User: Which surface of the target does this nanobody cover?

Reply: The target is ArsD, the arsenical resistance operon trans-acting repressor from Bacillota. The modelled site spans a helical surface, a strand and the neighbouring loops. All structures and binding effects discussed here are computed, not measured.

User: Here are the sequences, each numbered sequentially, with no antibody numbering scheme.

Target: MKKLELFEPAMCCSTGVCGPSVDEELLMVTSVFETFEGLDSVDASRHNLTSDPDAFVNQPTILKLLQEKGNDILPVTLLDGEIVKEGSYPTLEEFGKYGDVHFVTQSASNSGGCCGGNSGNEGCC

Starting nanobody: QLQLVESGGGLVQAGGSMRLSCAASRNVHFKYEGWHRQAPGKQRELVAKIDRDLMLYADSVKGRFTISRDNTKNTVYLQMNSLKVEDTAVYYCAAYDEEVGTTYWGQGTQVTVSS

Backbone model:
Amino acid sequence: MKKLELFEPAMCCSTGVCGPSVDEELLMVTSVFETFEGLDSVDASRHNLTSDPDAFVNQPTILKLLQEKGNDILPVTLLDGEIVKEGSYPTLEEFGKYGDVHFVTQSASNSGGCCGGNSGNEGCC
Amino acid sequence: QLQLVESGGGLVQAGGSMRLSCAASRNVHFKYEGWHRQAPGKQRELVAKIDRDLMLYADSVKGRFTISRDNTKNTVYLQMNSLKVEDTAVYYCAAYDEEVGTTYWGQGTQVTVSS
Repeated sequence: MKKLELFEPAMCCSTGVCGPSVDEELLMVTSVFETFEGLDSVDASRHNLTSDPDAFVNQPTILKLLQEKGNDILPVTLLDGEIVKEGSYPTLEEFGKYGDVHFVTQSASNSGGCCGGNSGNEGCC
Repeated sequence: QLQLVESGGGLVQAGGSMRLSCAASRNVHFKYEGWHRQAPGKQRELVAKIDRDLMLYADSVKGRFTISRDNTKNTVYLQMNSLKVEDTAVYYCAAYDEEVGTTYWGQGTQVTVSS
């Protein structure tokens, strides 16, 4: 079982839906961690400075990194206690590697065939 | 009470295909659905999970199994291709209802792959 730890900057809402705005990257991260729930291959956890400051002080690698480089280095990802990503969130492919799983997305949804007008009329798109 | 009903299991030859279905007894918007399996004497393991447009597969089934959802029928499918003897297990569907904050489980369907 691998241990995946994601350390995040201070934030009021980690889900990606915070008031009227939506953060697509945080939505992806939220979905990944919910998907990791119940896997025997990975033990995944998220920690942010607002809700879980004790996790930062109890992880020596993170505490040292923050003392040396400041909080702007967040987010930082550890796999089995080793830094595997810093300065940004992992990609979906990277998360799959960390969890020994394969993620697939349905990113292309095109129902729009109307942009192909060739008659010299105004386009429908 | 909400029930999840699995169907489609049975006996199949190695290299064969089978599709499992999981239907909810009521029309509920689940946050995500998934399939787990438990072989005799083994711990239950996640096989596949679907959350909107994000699908996850265990490495052991990558490229062989496909999870999908038919929103018009409130049914989740697991298409299993290139089946192996080690795929023999009881397969359970699961669905998470975010509004209630609970996961519902089916009773399981046996899949047996013969060599």

Does M55L, in the binder's CDR2, weaken binding?

Reply: No, predicted binding looks unaffected. The starting design has no reliable pose, so its contacts are unknown. In the candidate, L55 forms a backbone-to-backbone hydrogen bond with target V104 and rests against V104 and Q106. The starting design remains the current lead.

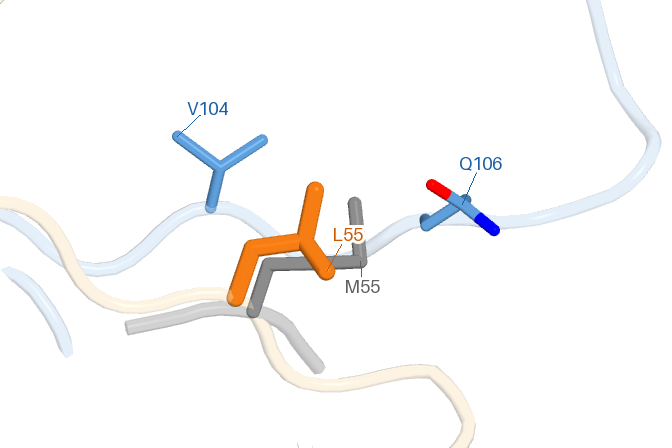
M55L near target V104 and Q106, with the old side chain gray, the new one orange and target residues blue. Throughout, dashed lines are the polar contacts of just the one model drawn; the discussion ignores those that don't recur across predictions.

User: Does D97E, in CDR3, make the binder stick better?

Reply: No, predicted binding stays roughly where it is. Glutamate keeps the negative charge and adds reach, but finds no lasting contact with the target.

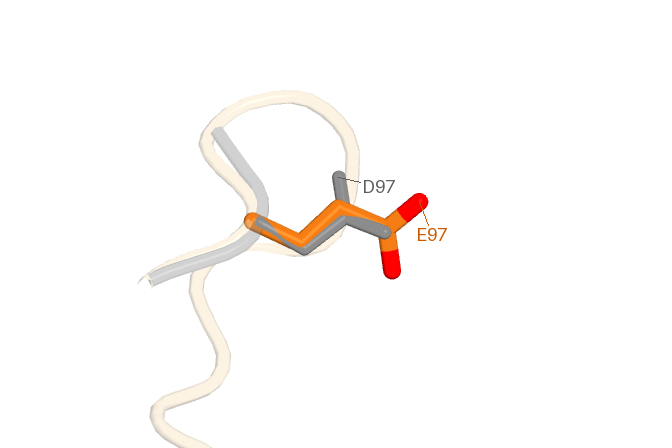
D97E, with the old binder laid onto the new pose and no target residue close enough to draw.

User: Compared with the current lead, does the M55W version bind better?

Reply: No, computed binding declines. Neither design can be placed reliably on the target, so it is only a guess that tryptophan is too bulky here.

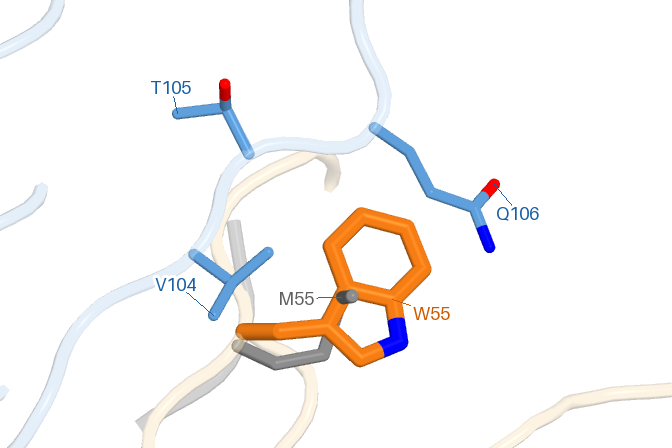
M55W with target V104, T105 and Q106.

User: Categorise D53N, in CDR2: affinity-enhancing, affinity-reducing or affinity-neutral.

Reply: Affinity-neutral, by prediction. The binder's N53 lies against target Q106, and their backbones share a hydrogen bond. Such a bond needs no particular side chain, and the change is not kept.

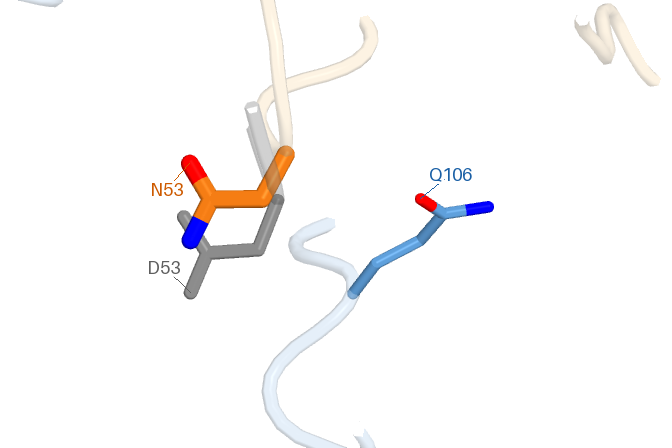
D53N beside target Q106.

User: Does D53S weaken binding?

Reply: No, modelled binding looks unaffected, though the pose stays uncertain. With both serine and asparagine tolerated, the negative charge at binder position 53 appears to matter little.

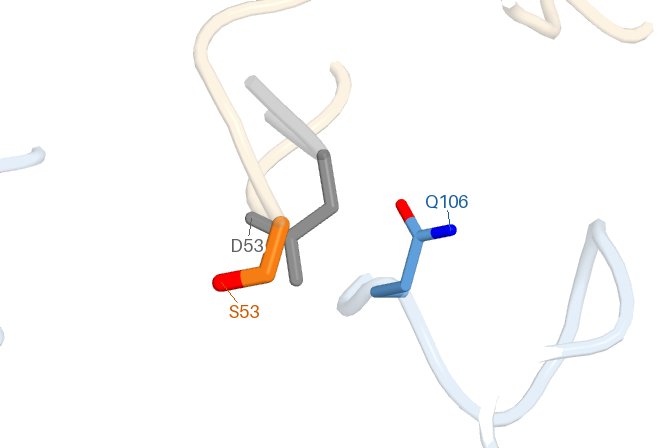
D53S with target Q106.

User: Does L56N, also in CDR2, give a better grip on the target?

Reply: No, it makes predicted binding worse. It trades a hydrophobic side chain for a polar one of similar size, but there is no dependable pose before or after to show what is lost.

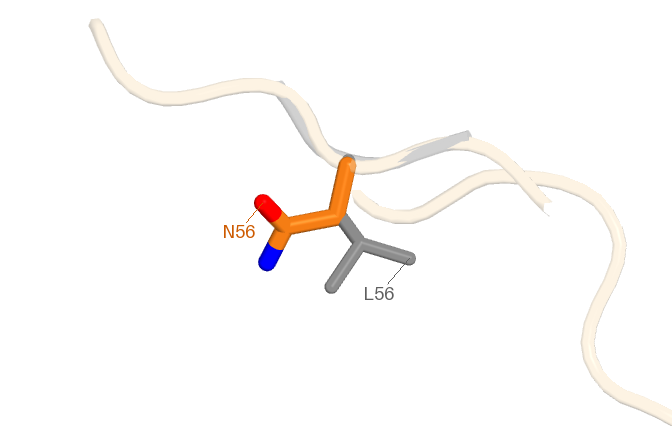
L56N, with the old binder overlaid on the new pose and no target residue near enough to show.

User: Does the Y57H candidate improve on the current lead?

Reply: No, computed binding is on a par. In CDR2, H57 makes a main-chain hydrogen bond with the main chain of target H102. The starting design still leads.

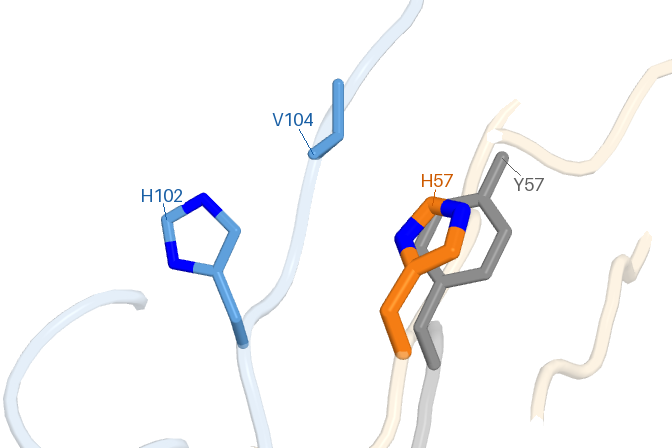
Y57H near target H102 and V104.

User: Is L56M affinity-enhancing, affinity-reducing or affinity-neutral?

Reply: Affinity-enhancing, in the predictions. The binder now has a credible pose, with M56 nestled against target T35, V101 and F103. Methionine is longer and more flexible than leucine, which may help it fit this largely hydrophobic patch between helix and strand. This candidate becomes the current lead.

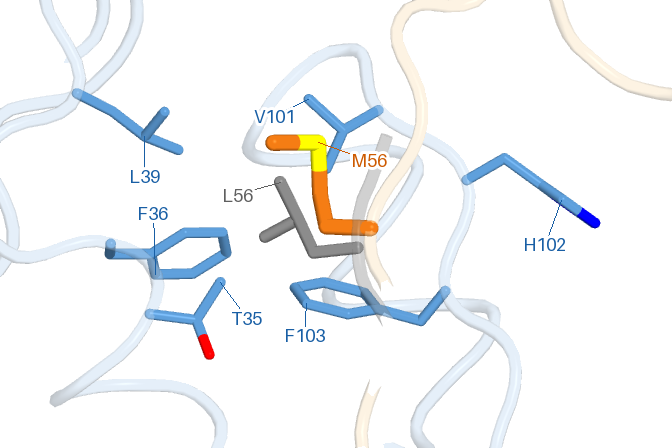
L56M among target T35, F36, L39, V101, H102 and F103.

User: With M56 in place, does M55L weaken binding?

Reply: No, it is predicted to strengthen it. Both residues hydrogen-bond through the backbone to target V104 and lean on V104 and Q106, so the contacts do not explain the gain. The same change is neutral in the starting design, suggesting that its value depends on its neighbour. The current lead now carries L55 and M56.

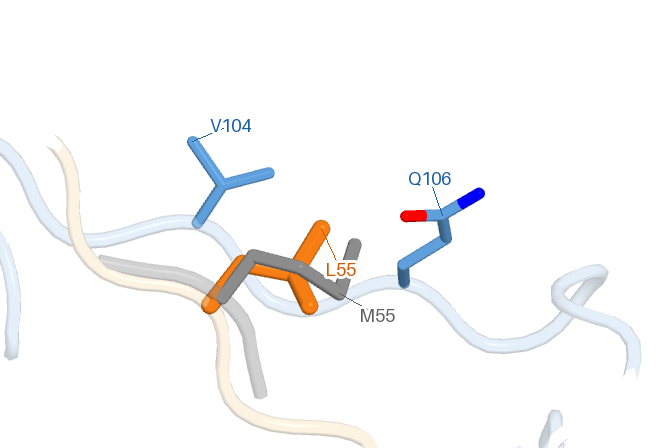
M55L by target V104 and Q106, with the old binder laid onto the new pose.

User: Does L55K make the binder stick better?

Reply: No, it makes predicted binding far worse. Leucine's backbone bond to target V104 and its packing against V104 and Q106 give way to an uncertain pose. A charged side chain probably suits the nonpolar valine poorly.

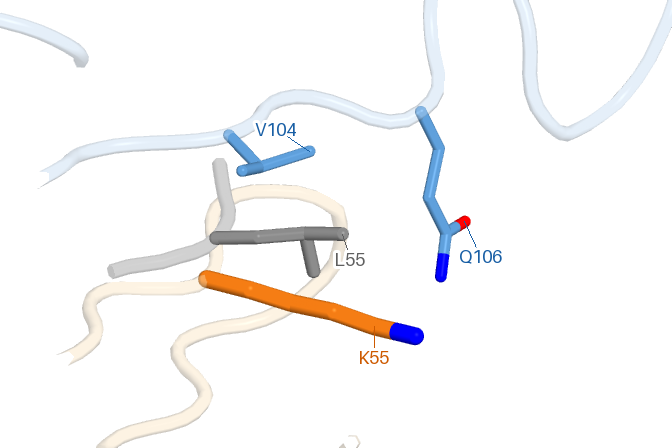
L55K with target V104 and Q106.

User: Against the current lead, does R52E in CDR2 improve binding?

Reply: No, modelled binding declines. The binder's R52 only grazes target L27, and glutamate holds no steady contact. So little contact hardly explains the loss, though extra negative charge may be unwelcome at a site containing target E34 and E37.

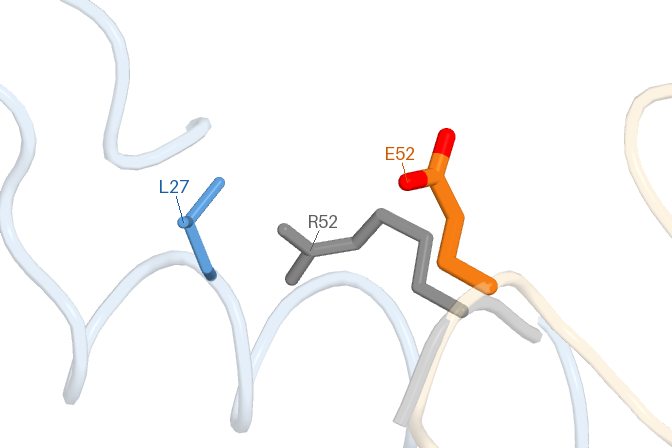
R52E with target L27.

User: How would you categorise the effect of K49N, in CDR2, on affinity?

Reply: It is predicted to be affinity-reducing. The binder's K49 hydrogen-bonds to target T35 and packs against it, whereas asparagine just brushes it. The shorter side chain likely lacks the reach.

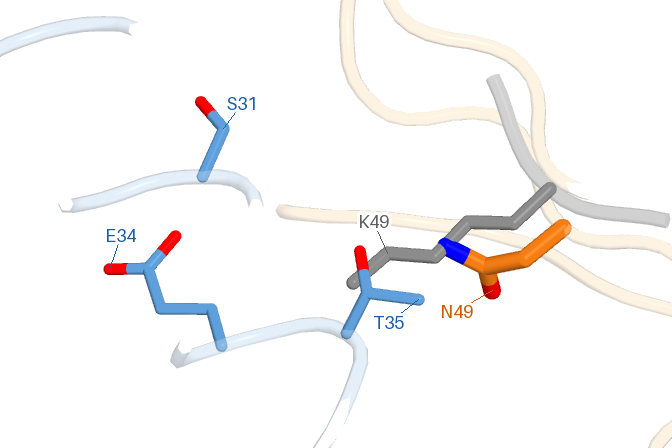
K49N near target S31, E34 and T35.

User: Does M56N weaken binding?

Reply: Yes, the predicted loss is large. Methionine sits against target T35, V101 and F103, while the asparagine candidate has no trustworthy pose. Asparagine does worse than both leucine and methionine here, which points to a need for a hydrophobic side chain.

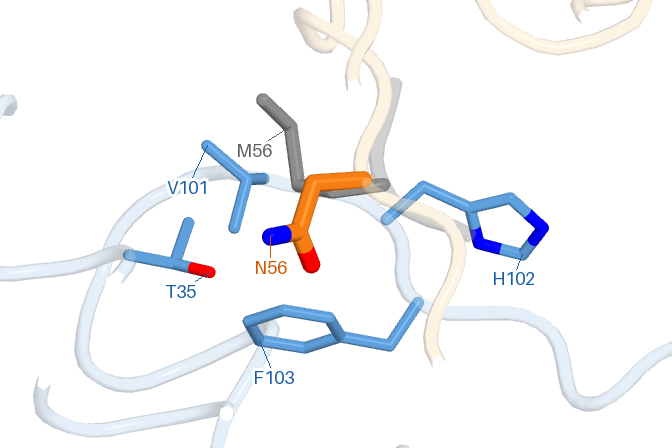
M56N laid onto the earlier design's pose, with target T35, V101, H102 and F103.

User: Does K31F, in CDR1, help the binder hold on?

Reply: No, computed binding becomes much worse. The binder's K31 forms a salt bridge with target E34, and with phenylalanine the pose is no longer reliable. Losing a positive charge beside this acidic surface is a plausible cause.

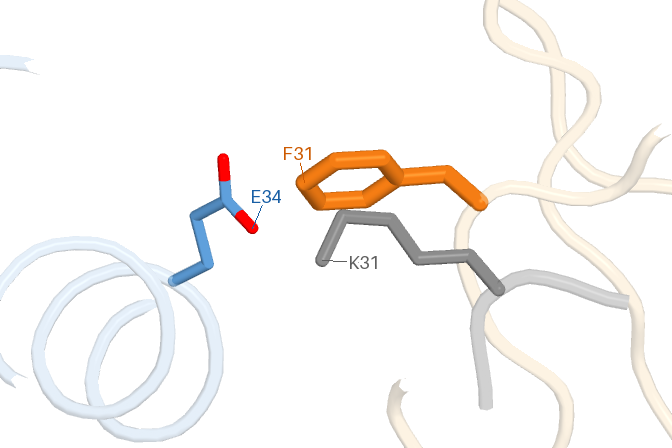
K31F with target E34.

User: Compared with the current lead, does D51H in CDR2 bind better?

Reply: Yes, predicted binding improves. The binder's D51 hydrogen-bonds to target S31 but puts its negative charge close to target E34. Histidine packs against both and hydrogen-bonds to E34, probably turning a repulsion into a favorable contact. Elsewhere, binder K49 gains hydrogen bonds to the backbone of target T35 and E37, and binder L54 gains contact with target V32. H51 joins L55 and M56 in the current lead.

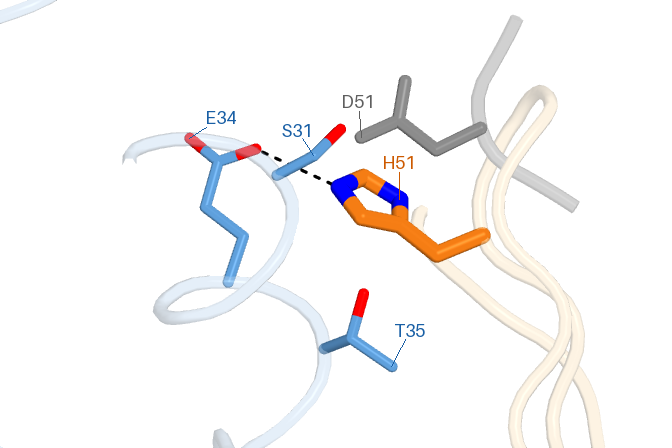
D51H near target S31, E34 and T35.

User: Categorise Y57W: does it enhance affinity, reduce it or leave it alone?

Reply: It sharply reduces predicted affinity. Tryptophan keeps tyrosine's backbone bond to target H102 and its contact with target V104, and adds packing on H102. However, binder L55 loses its packing against V104. The larger ring may disturb the fit along the strand, so an added contact need not be a net gain.

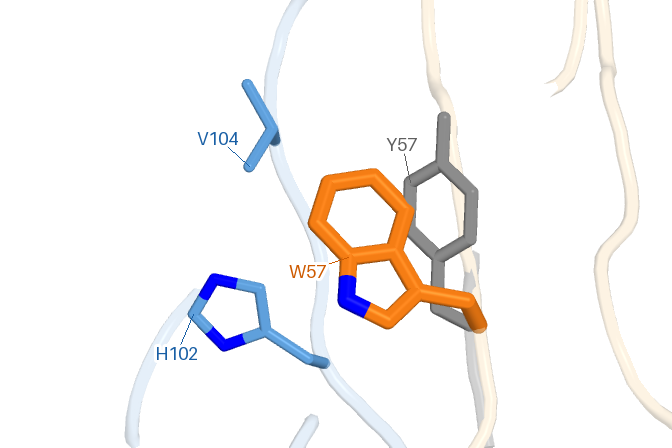
Y57W beside target H102 and V104.

User: Does R52L weaken binding?

Reply: No, modelled binding looks unaffected. Neither residue keeps a steady contact with the target. This suggests that the R52E penalty comes more from adding a negative charge than from losing arginine. The current lead keeps R52.

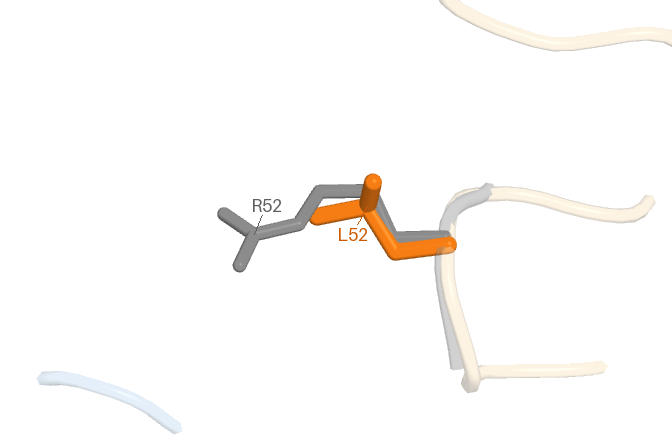
R52L, with no target residue close enough to draw.

User: Does H51R make the binder stick better?

Reply: No, it makes predicted binding worse. Arginine still packs against target E34 and forms a salt bridge with it, but loses histidine's contact with target S31. The fit of a compact ring seems to count for more here than a full positive charge.

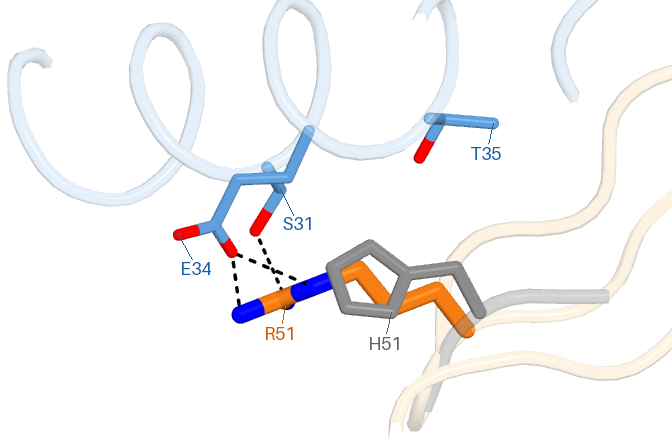
H51R near target S31, E34 and T35.

User: Which design comes out best overall?

Reply: The one carrying D51H, M55L and L56M, all in CDR2. Its predicted binding is far better than the starting design's, and its interface is modelled with moderate confidence.

Final nanobody: QLQLVESGGGLVQAGGSMRLSCAASRNVHFKYEGWHRQAPGKQRELVAKIHRDLLMYADSVKGRFTISRDNTKNTVYLQMNSLKVEDTAVYYCAAYDEEVGTTYWGQGTQVTVSS

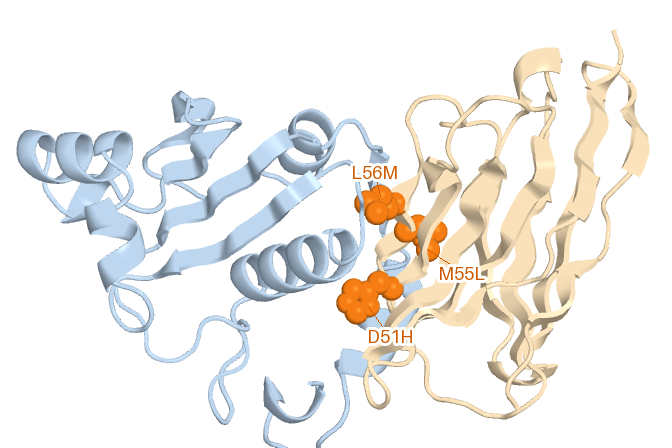
The whole final complex, with the target pale blue, the binder pale orange and side chains that differ from the start as orange spheres.

User: What does this target want from a binder?

Reply: The predictions favor a CDR2 that runs along the target's strand, with binder D53, L55 and Y57 bonding backbone to backbone with target Q106, V104 and H102, respectively. Hydrophobic side chains fill in around that pairing. Methionine is the best residue tried at binder position 56, where it ends up touching target T35, F36, L39, V101 and F103. With it in place, leucine is preferred at 55. Binder L54 covers target S31, V32, L92 and F103, although no candidate tests it.

At the acidic helix and the loop after it, the predictions favor hydrogen-bond donors of the right shape. These are histidine at binder position 51 against target S31 and E34, lysine at 49 reaching the backbone of target T35 and E37, and lysine at 31, which in the final model rests on target E34 and forms a salt bridge with E37. Binder positions 53 and 97 tolerate the changes tried, and 52 accepts leucine.

On the binder, the predictions argue against acidic residues at 51 and 52, arginine at 51, asparagine at 49 or 56, lysine at 55, phenylalanine at 31, and the bulk of tryptophan at 55 or 57.